Substitutions in an antibody Fv against a DUF1311 domain-containing protein

The target is a DUF1311 domain-containing protein from Enterobacterales: MKKTTLSLLLFAAGHASAAPSLMQAWPSCDIKAQHDAKGETGGSIRDPLQAHISVRVNVLQADISNARKARHLTESQSEQLWRHADRIRKDTDGYVKQQGFLSAAERASYDRELDDITGKLCRAVK

The starting Fv, numbered sequentially along each chain: VH: QITLKESGPTLVKPTQTLTLTCTVSGFSLTEYHVHWIRQPPGKALEWLGVILGNGNTLYNAAFMSRLTITKDNSKNQVVLTMNNMDPVDTATYYCARENKKMLALDYWGQGTLVTVSS VL: DIQMTQSPSSLSASVGDRVTITCKASQDIDNRLAWYQQKPGKAPKLLIYDASKRNTGVPDRFSGSGYGTDFTFTISSLQPEDIATYFCQQYFDLPLTFGQGTKLEIK

A model of the two together, with the target as the first chain:
């Protein structure tokens, strides 16, 4: 009587992880994904387009800070990019406070400005 | 007394560049966004692009390669430039203001018919 | 791009009739919808914004409703001066897009 034993061979492939792709290491550099980003409304964020800009600024500012820590940016370069992104957040918050909404044209214009900041970051971290 | 008025040539030959001027009155171009829209004969309105109060521009991807919108805030003028005109670009061209509170287009120019033919 | 499908394409009605025009968006646009009137040889005139709010000076017989993808424009009692083409337009996202229009005629 031959018993068939099912041996599960688990090969632990011990190999060094490949370096993350540019977009995995620096999420803001995935421009297509960033244009599709959705934020949550709540508290002072009352408009879906405002929420989109806010979450995009959060991701970009985190990447700028990390790029400074990794010495891809000087202190001065990181401060300039970070402050520019922060002005965009403040501008969009101001529009919503004054008019109740962020317009489609305003959202699209700020997305382009964020793309410009992102371009500078992504060139520095390559 | 908010007004917008389009001016420019009414006949353009194929391959030529169209330049239209929208002259505005009763509001500041630094405070309001101005859109360009066209209507081919018997067809739906098509959005071409916008220039924002701050001077930033956005264009419809279908026209982006041949379209430029500029303005002179002190002259109350918004200028549309469209290169390489073709007979399919025959349309009435409008400029319109985006309202700050409604976000809809609350005032339109009378429009100007541009015919593109040999 | 957000497509706006408007119906009917043309409509004939008598003075005093109730007229209804519909507009469907290809995706959720919240209430970011406007209705315009365009008389022959003239520019569009804004009637309704935010799907249901009348612009200044627009008579009470004009109304709108809807949210999301399905929108309705109503003239409660048609007048002779209402002969025009009517368009919906979304302003949720760029490019701004328009319905093909409804040509309204008086019998």
């Amino acid at each position: 009587m031959k018993k068939t034993t099912l041996s599960l061979l688990l090969f632990a492939a011990g190999h060094a992880s490949a370096a993350p792709s540019l977009m995995q290491a620096w999420p803001s550099c995935d421009i297509k994904a960033q244009h599709d980003a959705k934020g949550e409304t709540g508290g002072s964020i009352r408009d879906p387009l405002q929420a989109h800009i806010s979450v995009r600024v959060n991701v970009l500012q985190a990447d700028i800070s990390n790029a400074r820590k990794a010495r891809h940016l000087t202190e001065s370069q990181s401060e300039q990019l970070w402050r520019h992104a922060d002005r965009i957040r403040k501008d969009t918050d101001g529009y919503v406070k004054q008019q109740g909404f962020l317009s489609a044209a305003e959202r699209a214009s700020y997305d382009r400005e964020l793309d410009d900041i992102t371009g500078k970051l992504c060139r520095a971290v390559k | 007394q908010i007004t917008l008025k389009e001016s420019g040539p009414t006949l353009v030959k194929p391959t030529q560049t169209l330049t239209l001027t929208c002259t505005v009155s009763g509001f500041s171009l630094t405070e309001y966004h101005v859109h360009w829209i066209r209507q081919p004969p018997g067809k739906a309105l098509e959005w071409l692009g916008v220039i924002l109060g701050n001077g930033n521009t956005l264009y419809n991807a279908a026209f982006m390669s041949r379209l430029t919108i500029t303005k002179d805030n002190s002259k109350n003028q918004v200028v549309l430039t469209m290169n390489n005109m073709d007979p399919v670009d025959t349309a009435t061209y409008y400029c319109a203001r985006e309202n700050k509170k409604m976000l809809a287009l609350d005032y339109w120019g009378q429009g100007t018919l541009v015919t593109v033919s040999s | 791009d957000i497509q706006m499908t408007q119906s009917p394409s043309s409509l004939s009605a008598s003075v005093g009739d109730r007229v209804t025009i519909t507009c469907k968006a290809s995706q959720d646009i919240d209430n970011r919808l406007a209705w315009y009137q365009q008389k022959p040889g003239k520019a569009p005139k804004l009637l309704i914004y935010d799907a249901s709010k009348r612009n200044t000076g627009v008579p009470d017989r004009f109304s709108g409703s809807g949210y999301g993808t399905d929108f309705t424009f109503t003239i409660s009692s048609l007048q002779p001066e209402d002969i025009a083409t009517y368009f919906c337009q979304q302003y949720f996202d760029l490019p701004l897009t328009f319905g093909q229009g409804t040509k309204l005629e008086i019998k």

Every structure and every effect on binding here is a computational call, drawn from how a model judges the interface, and none is measured.

The first mutant carries heavy Leu103Phe, in CDR-H3, where the leucine rests against target Phe101 and Ser103. Against the starting design, our initial baseline, it is predicted to lose on binding. The phenylalanine keeps both neighbors and also reaches target Gln99 and Leu102. More contact need not mean a better fit: a rigid ring may crowd this target loop. Leucine stays.

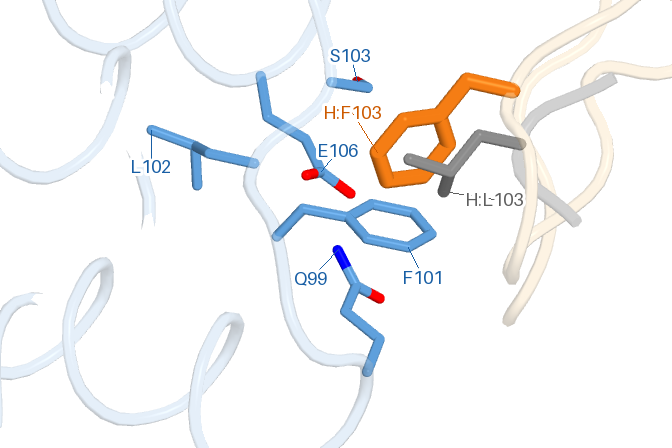
Heavy Leu103Phe near target Gln99, Phe101, Leu102 and Ser103, with the old side chain gray, the new one orange and target residues blue. The close-ups each come from a single predicted structure, whose polar contacts are dashed; a bond that most other predictions lack is treated as absent in the text.

Heavy Lys101Gln changes a CDR-H3 lysine that grazes target Gln98. If it were made, binding would be expected to stay about the same. The glutamine settles against target Gln99, which suggests that one peripheral contact is traded for another and that the charge matters little. The baseline is unchanged.

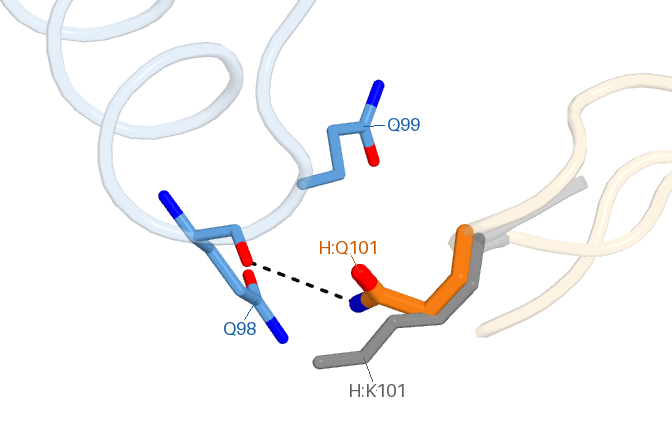
Heavy Lys101Gln beside target Gln98 and Gln99.

Next comes heavy Val50Asp + light Arg32Met. The CDR-H2 valine just reaches target Ala105, while the CDR-L1 arginine forms a salt bridge with target Asp47 and leans on Phe101. The predicted affinity of this mutant comes out far behind the baseline. The model cannot place it reliably, so there are no new contacts to read. Losing the salt bridge or burying a carboxylate beside an alanine could each be costly, but the pair does not separate them. Neither is kept.

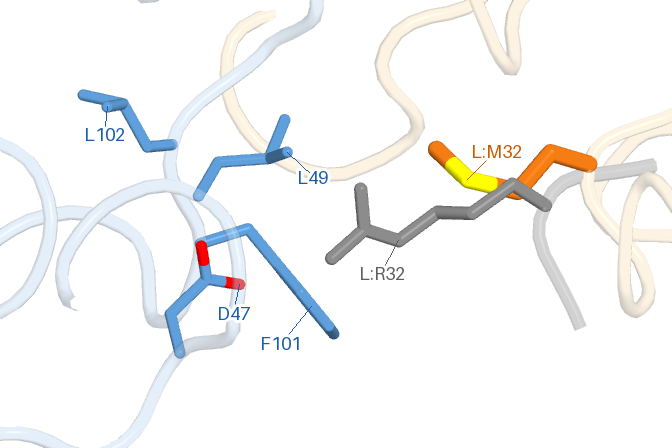
Light Arg32Met with target Asp47, Leu49, Phe101 and Leu102.

Heavy His33Arg replaces a CDR-H1 histidine that lies against target Glu106 and hydrogen bonds to it. Against the baseline, it is predicted to lose heavily, and no dependable bound arrangement emerges. Arginine facing glutamate looks attractive by charge alone, but the long side chain probably cannot fit where the compact ring makes its bond. Histidine stays.

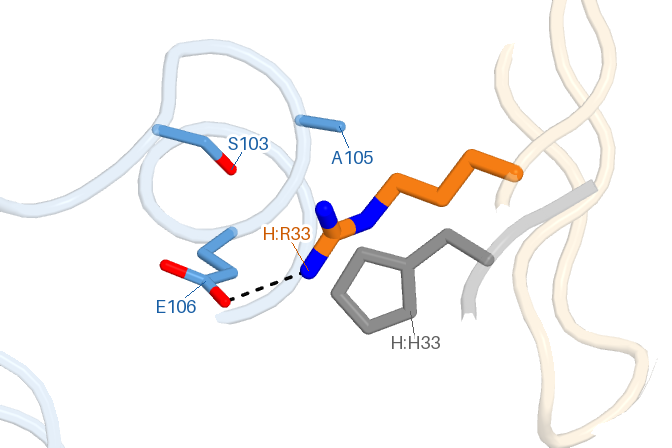
Heavy His33Arg with target Ser103, Ala105 and Glu106.

Heavy Leu58Phe alters a CDR-H2 leucine lying on Ala105, Ala108 and Ser109 of a target helix. If it were made, the model expects binding would improve. The phenylalanine's contacts shift along the helix to target Ala108, Ser109 and Arg112. Small residues leave room for a flat ring, and arginine often pairs well with an aromatic face, which may explain the gain. This mutant becomes the baseline.

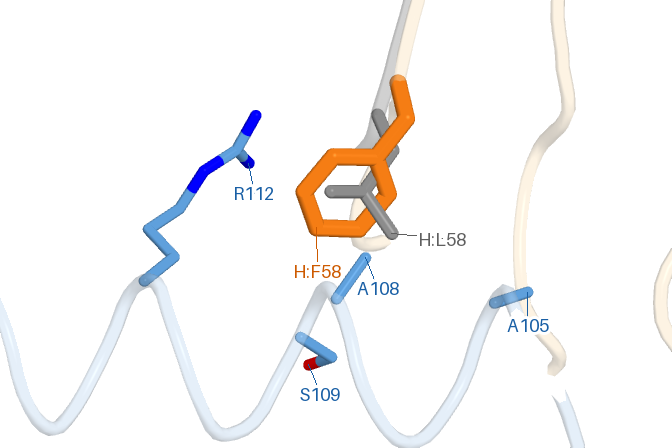
Heavy Leu58Phe with target Ala105, Ala108, Ser109 and Arg112.

Light Arg32Trp exchanges the arginine that pairs with target Asp47 and contacts Phe101. Its computed affinity falls far behind the baseline. The tryptophan only brushes target Asp47, Leu102 and Ser103, and light Phe92 loses its packing on target Leu49. The bulky, neutral ring cannot replace the salt bridge and seems to disturb its surroundings too. Arginine is retained.

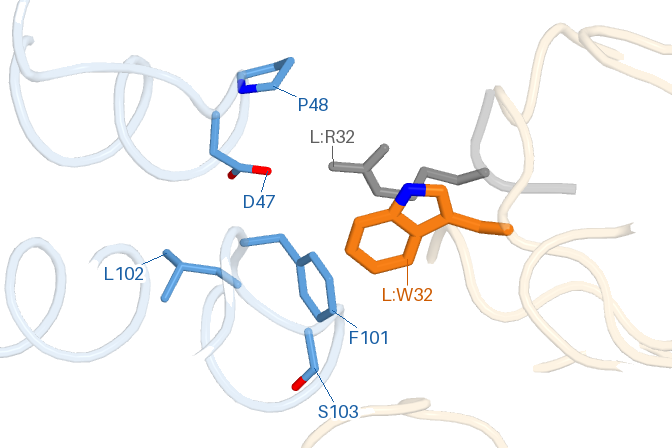
Light Arg32Trp with target Asp47, Phe101, Leu102 and Ser103.

Light Phe92Val changes the CDR-L3 residue covering target Pro48 and Leu49. Set against the baseline, it likely loses on modelled binding. Valine holds on to target Leu49 alone, and elsewhere heavy His33 no longer packs against target Glu106. A short, branched side chain appears unable to span this hydrophobic patch, and the substitution is dropped.

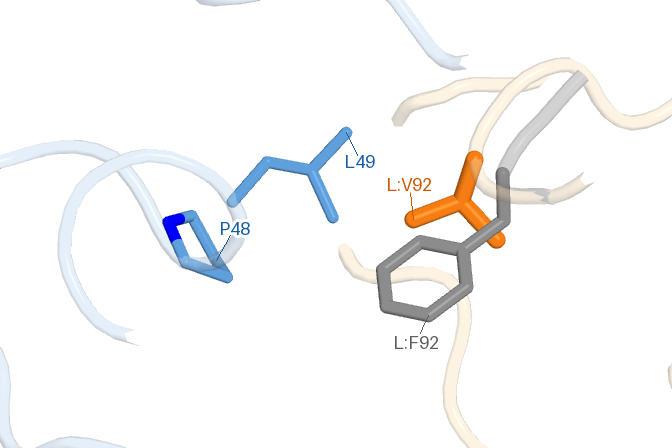
Light Phe92Val beside target Pro48 and Leu49.

Heavy Leu52Lys + light Arg32Tyr replaces a CDR-H2 leucine resting on target Ala105, along with the arginine partner of target Asp47. If both were made, binding is predicted to be severely compromised. The mutant's position on the target is too uncertain to assign contacts. The result fits a need for the arginine, though a lysine placed at a nonpolar contact may also contribute. The baseline stands.

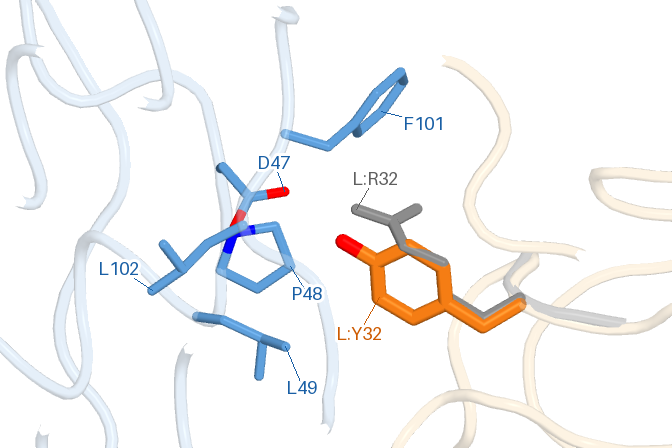
Light Arg32Tyr, overlaid on the earlier design's pose, with target Asp47, Pro48, Leu49, Phe101 and Leu102.

In heavy Glu31Ser + heavy Asn56Asp, the original CDR-H1 glutamate has no lasting contact with the target, and the CDR-H2 asparagine hydrogen bonds to target Ser109. The mutant's predicted affinity comes out ahead of the baseline. The serine also stays clear of the target and the aspartate keeps the hydrogen bond, while light Leu94 slips off target Ala108. These contacts do not explain the gain. The new negative charge might suit nearby target Arg112, or removing the glutamate might ease longer-range repulsion, but neither substitution can be credited alone. Both enter the baseline.

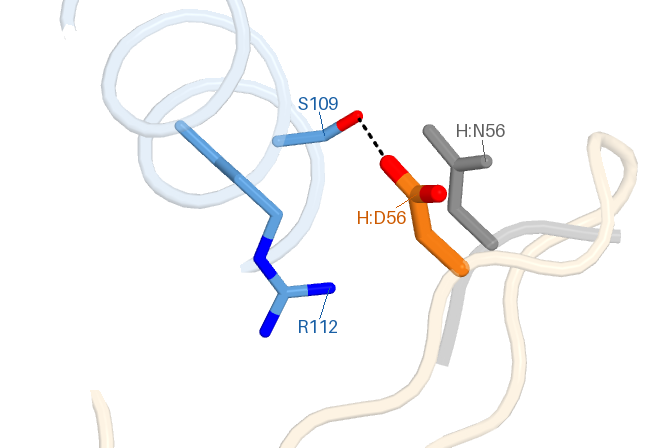
Heavy Asn56Asp with target Ser109 and Arg112.

Light Asp30Tyr changes a CDR-L1 aspartate that sits against target Pro48. Against the baseline, it is predicted to tie. Tyrosine touches the same proline, so this site seems fairly indifferent to size and charge. Aspartate stays.

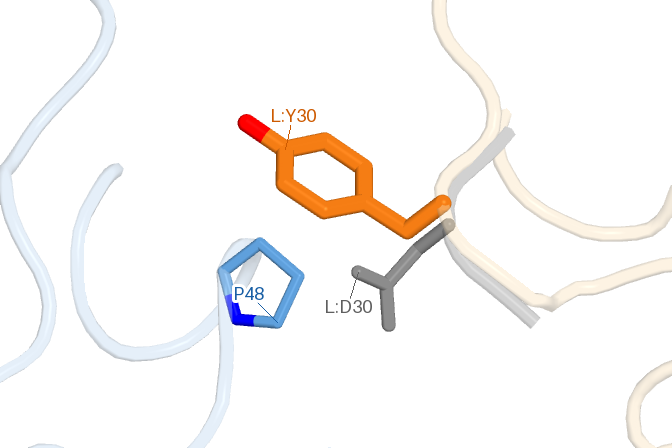
Light Asp30Tyr beside target Pro48.

Heavy Leu103Gly removes the side chain that meets target Phe101 and Ser103. If it were made, binding would be expected to improve. Glycine makes only glancing contact with target Phe101. Taken with the earlier phenylalanine mutant, this suggests that bulk here costs more than its contacts repay, perhaps by hindering how CDR-H3 settles beside the target loop. Glycine joins the baseline.

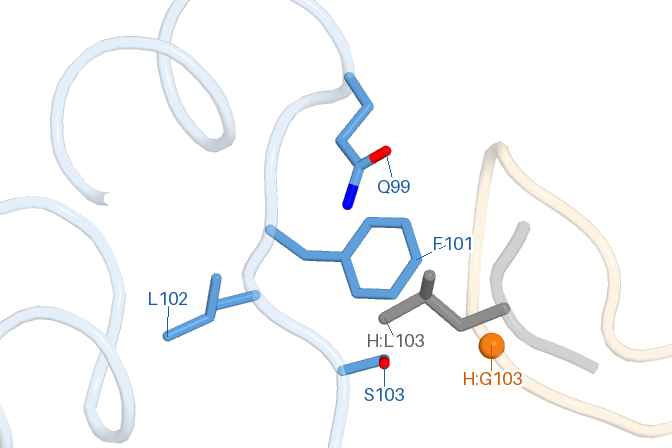
Heavy Leu103Gly with target Gln99, Phe101, Leu102 and Ser103.

Heavy Gly103Ser puts a small polar side chain where the glycine skims target Phe101. Its computed affinity comes out about even with the baseline. Serine makes fuller contact with that ring to no evident benefit, so the special flexibility of glycine is probably not essential. The baseline keeps glycine.

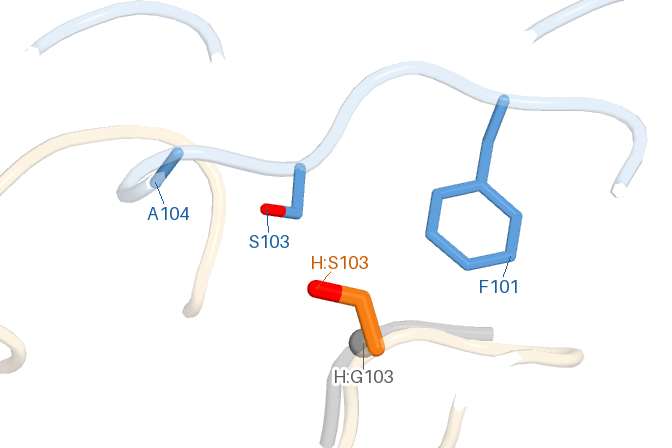
Heavy Gly103Ser with target Phe101, Ser103 and Ala104.

Heavy Gly103Ala instead adds a methyl group at the same faint contact with target Phe101. Against the baseline, it likely ties on predicted binding. Alanine also nestles against the ring. With glycine, serine and alanine alike, leucine behind them and phenylalanine behind leucine, small size appears to be what counts. Glycine again stays.

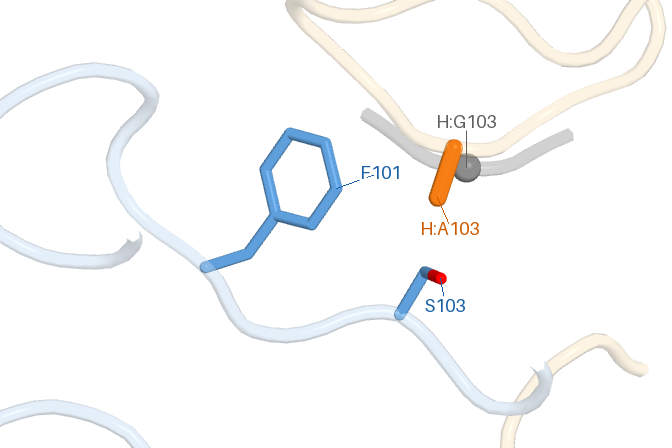
Heavy Gly103Ala with target Phe101 and Ser103.

Heavy Leu52Asp + heavy Asn99Ser changes the leucine on target Ala105 and a CDR-H3 asparagine at the edge of target Phe101. If the pair were made, the model expects binding would suffer. The aspartate leaves target Ala105 and scarcely reaches Ser109, the serine keeps a marginal contact with target Phe101, and light Asp93 loses its salt bridge to target Arg107. Lost hydrophobic packing and the broken bridge are plausible causes, though neither substitution is tested alone. Both are discarded.

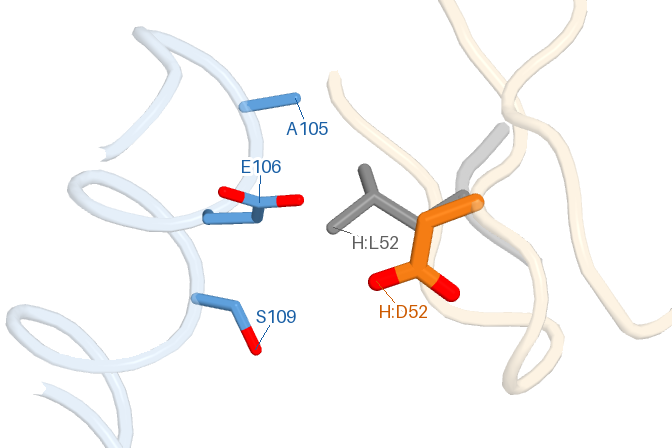
Heavy Leu52Asp with target Ala105, Glu106 and Ser109.

Heavy Val50Tyr enlarges the valine that lies just within reach of target Ala105. Its predicted affinity comes out far behind the baseline. Tyrosine presses on that alanine and hydrogen bonds to its backbone, but light Leu94 loses its own contact with the same residue. The ring probably wedges into space the two chains already fill well, at a cost one hydrogen bond cannot cover. Valine stays.

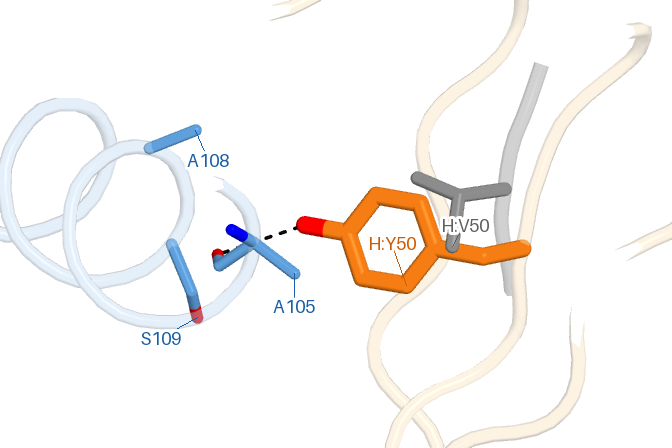
Heavy Val50Tyr with target Ala105, Ala108 and Ser109.

Light Phe92Met swaps the ring over target Pro48 and Leu49 for a flexible side chain. Against the baseline, the prediction is a tie. Methionine reaches both residues, as valine does not, which suggests that hydrophobic reach matters more than aromaticity. Phenylalanine is retained.

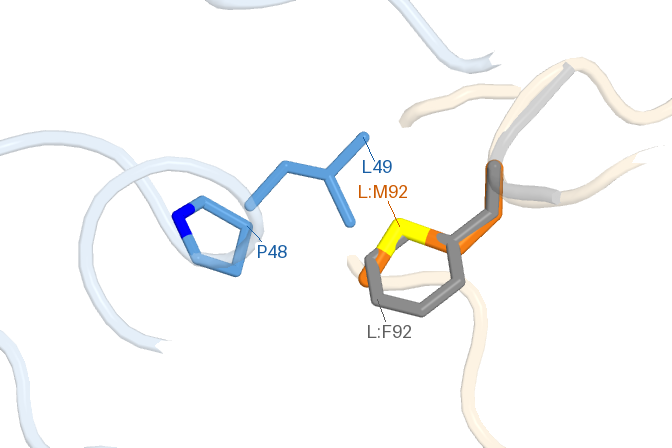
Light Phe92Met beside target Pro48 and Leu49.

Heavy Lys100Asn + heavy Lys101Tyr replaces adjacent CDR-H3 lysines. Both brush target Gln99 and Phe101, and the second also grazes target Gln98. If these substitutions were made, binding would be expected to change little. The asparagine keeps the same loose contacts, and the tyrosine lies against target Gln99. Neither lysine appears essential, although opposing effects could cancel. The baseline is unchanged.

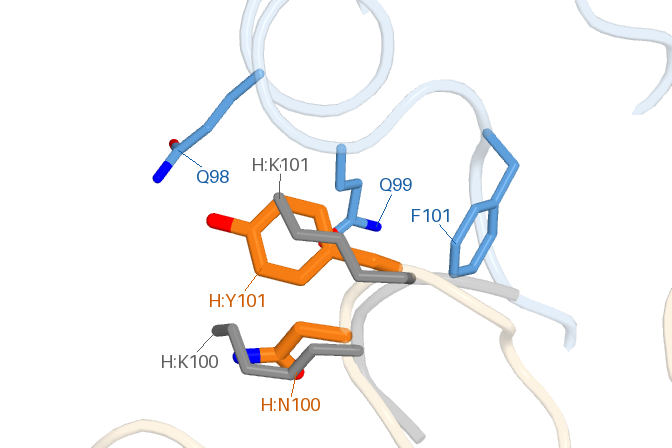
Heavy Lys100Asn + heavy Lys101Tyr with target Gln98, Gln99 and Phe101.

The best design overall carries heavy Glu31Ser + heavy Asn56Asp + heavy Leu58Phe + heavy Leu103Gly, with the original light chain. It is predicted to bind far better than the start, and its interface is modelled with confidence.

Its sequence is: VH: QITLKESGPTLVKPTQTLTLTCTVSGFSLTSYHVHWIRQPPGKALEWLGVILGNGDTFYNAAFMSRLTITKDNSKNQVVLTMNNMDPVDTATYYCARENKKMGALDYWGQGTLVTVSS VL: DIQMTQSPSSLSASVGDRVTITCKASQDIDNRLAWYQQKPGKAPKLLIYDASKRNTGVPDRFSGSGYGTDFTFTISSLQPEDIATYFCQQYFDLPLTFGQGTKLEIK

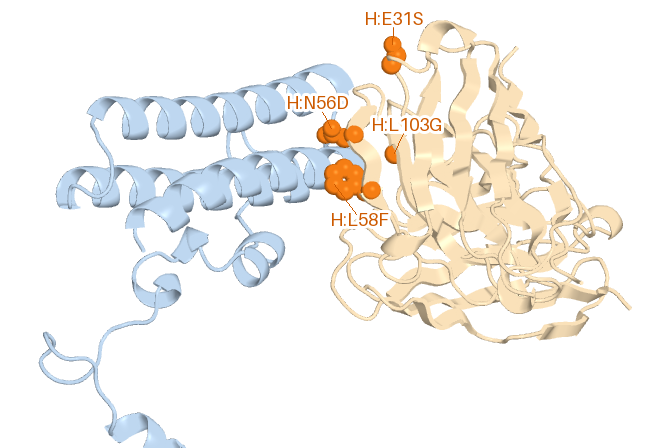
The whole final complex, with the target pale blue, the binder pale orange and the side chains that differ from the start as orange spheres.

For this target, the predictions favor a binder that fits closely around the small residues of the helix running from Ala104 to Arg112. In the final model, light Leu94 covers target Ala104, Ala105 and Ala108, heavy Leu52 meets target Ala105, and the aromatic heavy Phe58 extends over target Ala108, Ser109 and Arg112. A separate patch, target Pro48 and Leu49, favors a long hydrophobic side chain at light position 92, either phenylalanine or methionine.

Polar contacts surround this packing. The predictions most clearly favor keeping light Arg32 opposite target Asp47 and heavy His33 opposite target Glu106. Heavy Asp56 hydrogen bonds to target Ser109 and is favored in combination with heavy Ser31. Light Asp93 pairs with target Arg107, heavy Glu98 hydrogen bonds to target Ser103, and heavy Thr57 makes a backbone hydrogen bond with target Arg112, though no mutant tests these positions directly.

The predictions also favor leaving room, with glycine, alanine or serine at heavy position 103 and the compact valine at heavy position 50. Light position 30 and heavy positions 100 and 101 tolerate the substitutions tried but gain nothing from them. The modelled outcomes argue against removing the salt bridge to target Asp47, shortening light Phe92 to valine, and adding bulk at heavy positions 33, 50 or 103, even when that creates new contacts. Charges at heavy positions 50 and 52 also look unfavorable, though that evidence comes only from paired substitutions.